Scientist: The target is CRISPR type III-B/RAMP module-associated protein Cmr5.

Target sequence: MENLDMKCAQLGARIGSKVEEKILTDALGVLQEQGVYAFFLYLEANKKHDGKFISNQCLKFMGSTPEHNSLITSNDEENKPFPRILALSEDLDNLLFARDLLLQALVYGRYHAKINSKKEPQ

Starting minibinder: MTLREFREELERNYGDADAWEEMFASLGITLEEFLEQSRRQGINLERFFRLLPGAYRDFREERRQ

Modelled complex:
């Protein structure tokens, strides 16, 4: 049986080990207030601040989670993430499920980013 | 809201509307598509665009002045 909490924690650790807490806090706000489409648009627009990295990690997660019935297709077109997000948006139950999983992962990620700020390079 | 009204809102409150359109195009999204999805997805445009000025500024600077 697949452990989704553990997969969210693993995603969060991967993200939080490499990005600053601020972008995760802002991205969480967008996801909570504006939804999944806006969340990815925000991330993709913030290329200089690791937004693309976060976006790609989330897309890979959704392309493989849940096992055997992933939220989006595993087709990895690096320049065109939005068609898959729009397809997800056509099923409200799956959209809300994806939102909840991403929120959980980002909460874990923010915790990890907070810990890493104590090792900050100059 | 119409595309023309949206472009006027961008110009008035958030910067050069053509530059915004260019930024969205670099992400593969037309302004018209964004407007349609903002309505369907329930995006609050004012709140959303308050979070983008840094990204917009960075985009403008990278486009080689």
């Amino acid at each position: 049986m697949e452990n989704l909490d553990m997969k969210c924690a693993q995603l969060g650790a991967r993200i939080g080990s490499k990005v600053e807490e601020k972008i995760l806090t802002d991205a969480l706000g967008v996801l909570q207030e504006q939804g999944v489409y806006a969340f990815f648009l925000y991330l993709e627009a913030n290329k200089k601040h690791d937004g693309k990295f976060i976006s790609n990690q989330c897309l890979k997660f959704m392309g493989s989670t849940p096992e055997h019935n992933s939220l989006i297709t595993s087709n990895d077109e690096e320049n065109k993430p939005f068609p898959r997000i729009l397809a997800l948006s056509e099923d409200l139950d799956n959209l809300l499920f994806a939102r909840d999983l991403l929120l959980q992962a980002l909460v874990y990620g923010r915790y990890h980013a907070k810990i890493n700020s104590k090792k900050e390079p100059q | 809201m119409t595309l023309r009204e949206f472009r006027e809102e961008l110009e008035r409150n958030y910067g050069d509307a053509d530059a915004w359109e260019e930024m969205f195009a670099s992400l593969g999204i037309t302004l018209e598509e964004f407007l349609e999805q903002s309505r369907r997805q329930g995006i609050n445009l004012e709140r959303f665009f308050r979070l983008l000025p840094g990204a917009y500024r960075d985009f403008r600077e990278e486009r080689r002045q």

All structures and binding outcomes here are computed predictions, not measurements.

Does the binder mutation I29->V tend to improve or spoil binding?

Colleague: It is predicted to improve it, so this variant becomes the running best. Binder position 29 lies in a loop against the target's F82. Valine keeps that hydrophobic contact with one carbon less, though the contacts don't reveal why it does better.

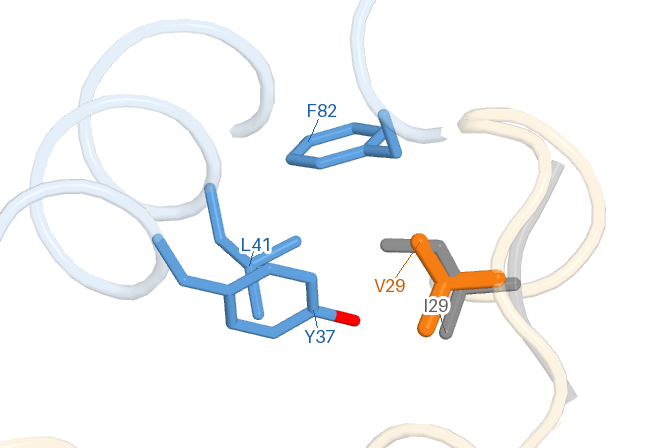
I29->V near target Y37, L41 and F82, with the old side chain gray, the new one orange and target residues blue. Dashes in these pictures mark polar contacts in a single prediction; the text follows the consensus of the predictions, so the two can differ.

Scientist: Is A55->M something I'd regret ordering, binding-wise?

Colleague: Probably; predicted binding gets worse. A55, in the binder's fourth helix, rests against target A45. Methionine also reaches target Y42 and N46, but it may be crowding a spot where the two proteins already sit close.

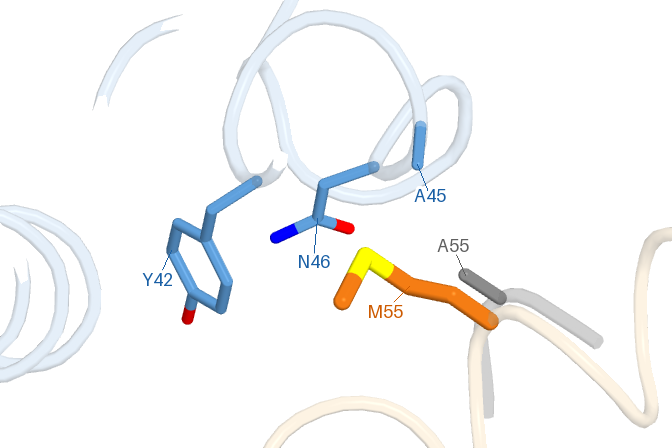
A55->M with target Y42, A45 and N46.

Scientist: Does M23->F + S26->F + L27->A improve affinity?

Colleague: No, modelled affinity drops sharply. In the binder's second helix, F23 leans on target A45, which methionine only grazed, and F26 meets target K47, where serine had no stable partner. A27 keeps leucine's contact with target E44 but loses A45. This variant alone can't assign the blame.

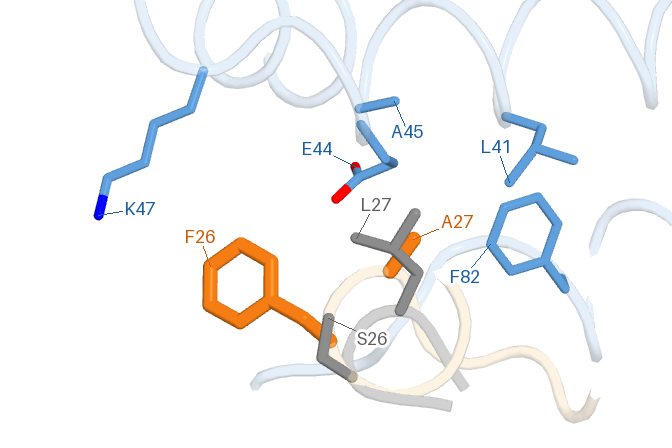
L27->A and S26->F with target L41, E44, A45, K47 and F82.

Scientist: Would you class Y14->F + R47->A + F49->L as affinity-enhancing, affinity-reducing or neutral?

Colleague: Affinity-enhancing in the predictions, and all three mutations join the running best. Binder positions 14, in the first helix, and 49, in the fourth, have no consistent target contact before or after. R47->A gives up a salt bridge to target E33 and leaves only a light touch on target Q34. The contacts don't explain the gain, and no single mutation can take the credit.

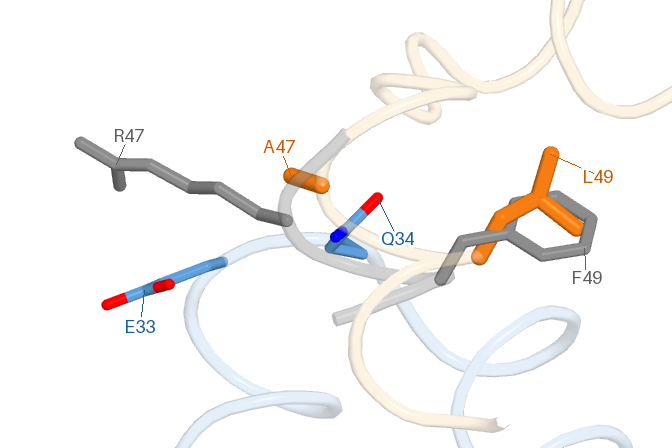
R47->A and F49->L with target E33 and Q34.

Scientist: Does S26->F alone help or harm binding?

Colleague: It is predicted to harm it badly. Serine had no lasting target contact, and the ring only skims target K47. Binder L27, V29 and I43 pick up contacts with target L41, Y37 and Q34, respectively, so the contacts offer no clear cause. Still, this mutation could account for the drop in the earlier variant containing it.

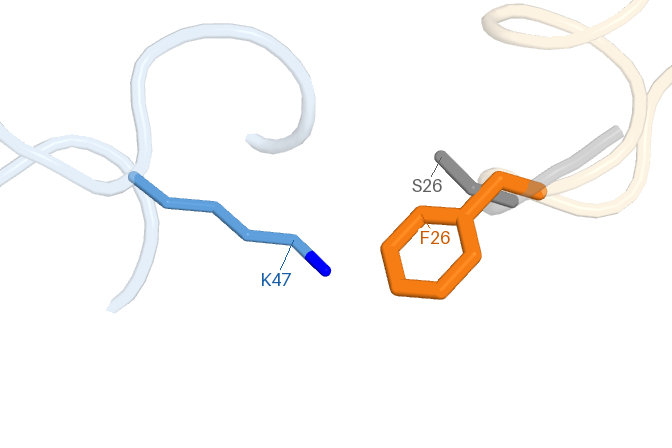
S26->F with target K47.

Scientist: Would I regret ordering A47->K?

Colleague: Not really; computed binding is about unchanged, and the running best keeps alanine. Where alanine brushes target Q34, lysine restores the salt bridge to target E33. Such a charge pair may earn little more than it costs to pull the charges away from water.

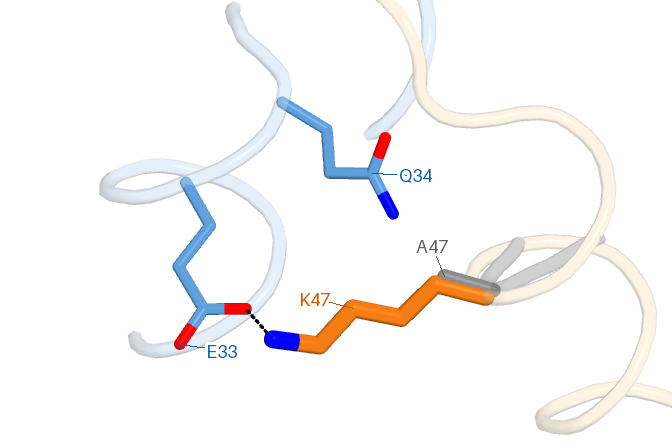
A47->K with target E33 and Q34.

Scientist: Can you tell me whether N44->Y raises affinity?

Colleague: Predicted affinity falls. This binder loop position makes a backbone hydrogen bond to target Q34 with either residue, and binder L52 gains packing against target Y42. That leaves the loss unexplained, although asparagine may suit the loop's shape better than tyrosine.

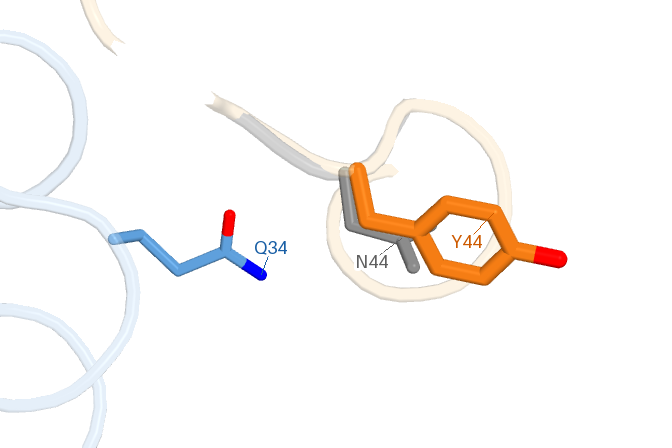
N44->Y with target Q34.

Scientist: How would you classify V29->A?

Colleague: Affinity-reducing, as modelled. Alanine still meets target F82. Nearby, binder F34 gains contact with target Y37, while binder Q41 trades packing against that tyrosine for a hydrogen bond to its backbone and a contact with target L95. Since valine outdoes both isoleucine and alanine, position 29 seems to prefer an intermediate size.

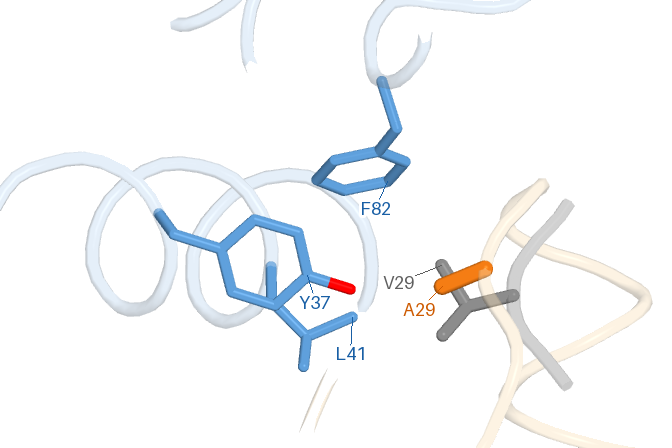
V29->A with target Y37, L41 and F82.

Scientist: Is L51->A likely to improve binding or spoil it?

Colleague: It is expected to spoil it. Binder L51, in the fourth helix, lies against target Y42. Alanine does too, and binder F48 and L52 gain contacts with target V30 and Y42, respectively. Even so, a lone methyl probably covers the tyrosine ring less well than leucine.

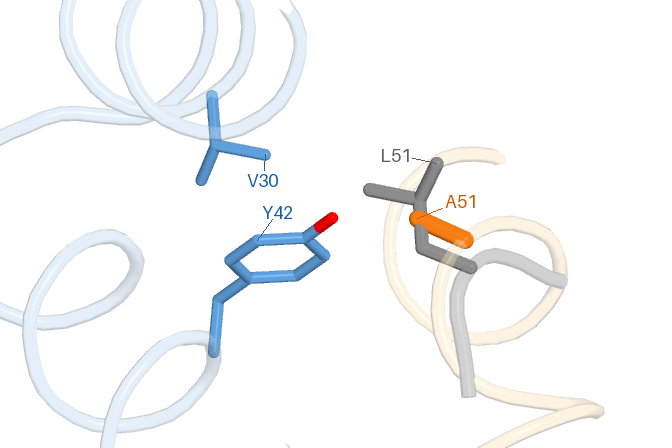
L51->A with target V30 and Y42.

Scientist: Would I be sorry to have ordered A55->L?

Colleague: Probably; predicted binding gets far worse. Leucine keeps alanine's contact with target A45 and adds target N46. As with methionine, the extra bulk may hold the binder's fourth helix away from the surface.

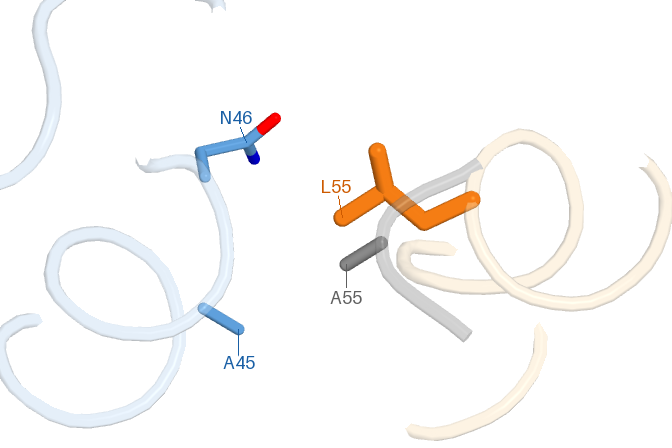
A55->L with target A45 and N46.

Scientist: Does affinity improve with M23->I + L27->A + A55->L?

Colleague: No, computed affinity drops steeply. Binder I23 grazes target A45, where M23 has no steady contact in the running best. A27 loses target A45, while L55 spreads across target Y42, A45 and N46. Binder V29 gains target L41, but binder F48 loses target Y42. A55->L was very damaging alone, so the other mutations can't be judged from this.

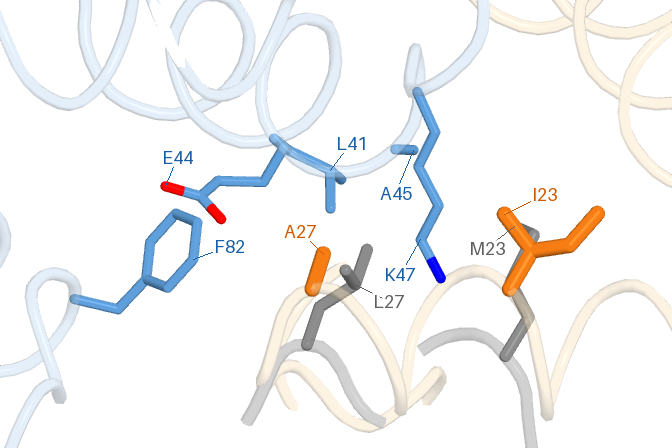
L27->A and M23->I with target L41, E44, A45, K47 and F82.

Scientist: Is L52->V enhancing, reducing or neutral for affinity?

Colleague: Strongly reducing, by prediction. In the binder's fourth helix, L52 lightly touches target Y42, A45 and N46. Valine settles against Y42, and the salt bridge from binder D58 to target K48 disappears. Valine branches next to the backbone and is less suited to helices, so it may disturb this one.

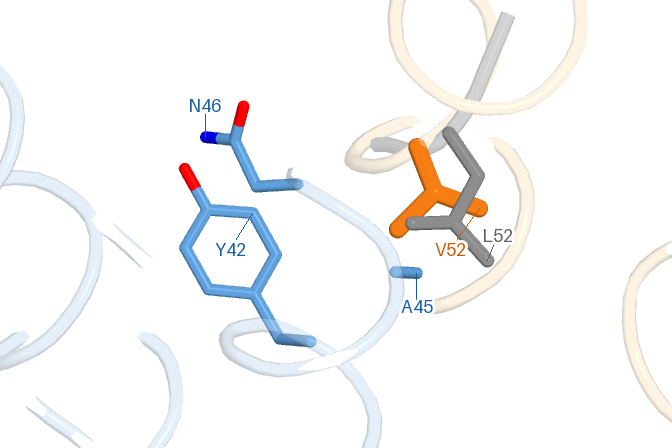
L52->V with target Y42, A45 and N46.

Scientist: Does F24->A tend to strengthen or weaken binding?

Colleague: It greatly weakens predicted binding. F24, in the binder's second helix, presses on target L41, and with alanine the binder can't be placed reliably on the target. The ring probably supplies important hydrophobic packing, and it may support the binder's own fold too.

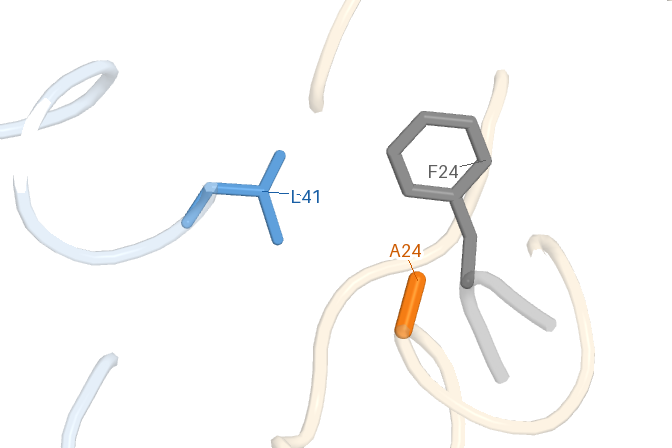
F24->A with target L41.

Scientist: Is N44->Q + A47->T + F48->A an order I'd regret?

Colleague: Probably; modelled binding is much worse. In the running best, binder N44 and A47 meet target Q34, while F48, in the fourth helix, covers target A38, L41 and Y42. The variant yields no trustworthy bound arrangement, so its contacts can't be read. Losing the ring is a plausible cause, but that change isn't isolated.

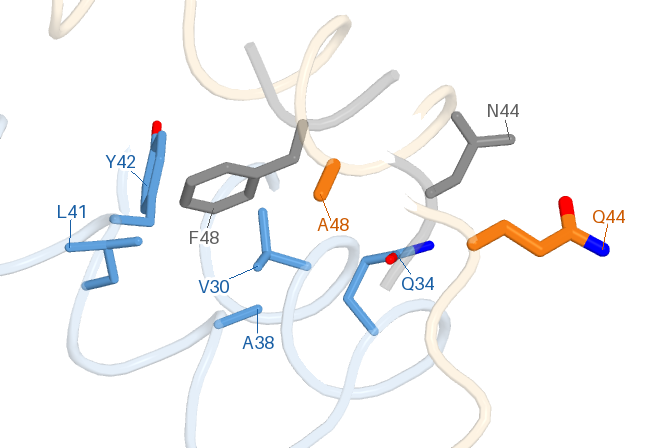
F48->A and N44->Q with target V30, Q34, A38, L41 and Y42.

Scientist: Does A47->T + F48->N + A55->N increase affinity?

Colleague: No, expected affinity falls a long way. Binder T47 brushes target Q34, as alanine did. N48 only skims target Q34, A38 and L41, and N55 has a looser hold on target A45. Binder Q41 and D58 stop packing against target Y37 and K48, respectively, though binder L27, L51 and L52 find new contacts. Polar asparagines probably suit these nonpolar spots poorly, but their separate effects are unknown.

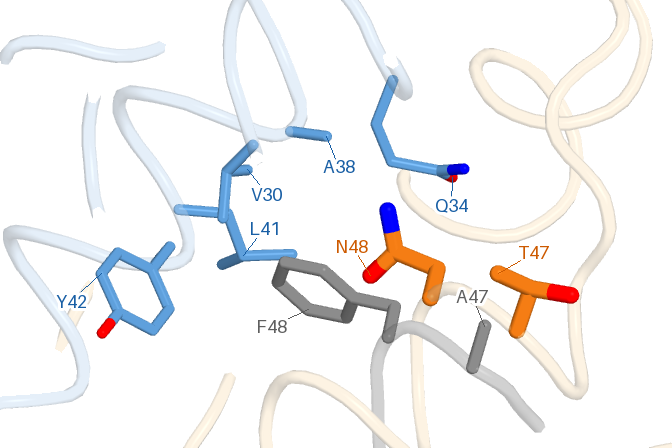
F48->N and A47->T with target V30, Q34, A38, L41 and Y42.

Scientist: Which affinity class does F34->I fall into?

Colleague: It is predicted to be affinity-enhancing, and it joins the running best. In the binder's third helix, isoleucine keeps phenylalanine's contact with target L41. Binder E33 now lies against target Y37 and hydrogen-bonds to it, while binder Q41 switches from packing against that tyrosine to bonding with its backbone. The smaller side chain may let the helix settle around Y37. The Q41 switch also came with V29->A, so it is unlikely to be the whole explanation.

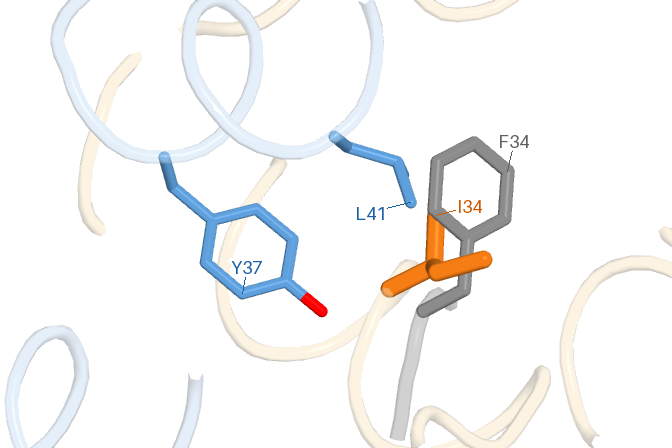
F34->I with target Y37 and L41.

Scientist: Which design is best overall?

Colleague: The one carrying Y14->F + I29->V + F34->I + R47->A + F49->L. It is predicted to bind far better than the starting design, and its interface is modelled with confidence.

Final sequence: MTLREFREELERNFGDADAWEEMFASLGVTLEEILEQSRRQGINLEAFLRLLPGAYRDFREERRQ

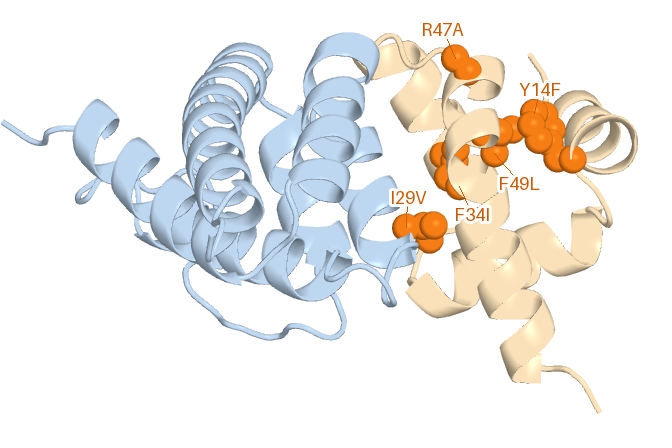
The whole final complex, with the target pale blue, the binder pale orange and side chains that differ from the start as orange spheres.

Scientist: What does this target want from a binder?

Colleague: The predictions favor well-fitted hydrophobic side chains over target A38, L41, Y42 and F82. On the binder, that means aromatic F24 and probably F48, leucines at 51 and 52, isoleucine at 34 and valine at 29. Position 55, facing target A45, does best with a small alanine. Binder L27 covers target E44 and A45, though it was never changed alone.

Polar contacts surround that patch in the favored design: binder E33 bonds to target Y37, binder Q41 to target S89 and the Y37 backbone, and binder N44 to target Q34 through a backbone hydrogen bond, while binder D58 pairs with target K48. A salt bridge from binder position 47 brings no evident benefit.

The predictions argue against phenylalanine at binder position 26, tyrosine at 44, bulk at 55, valine at 52, and alanine at 24, 29 or 51. They favor matching each side chain to its space, since several variants add contacts and still fare worse.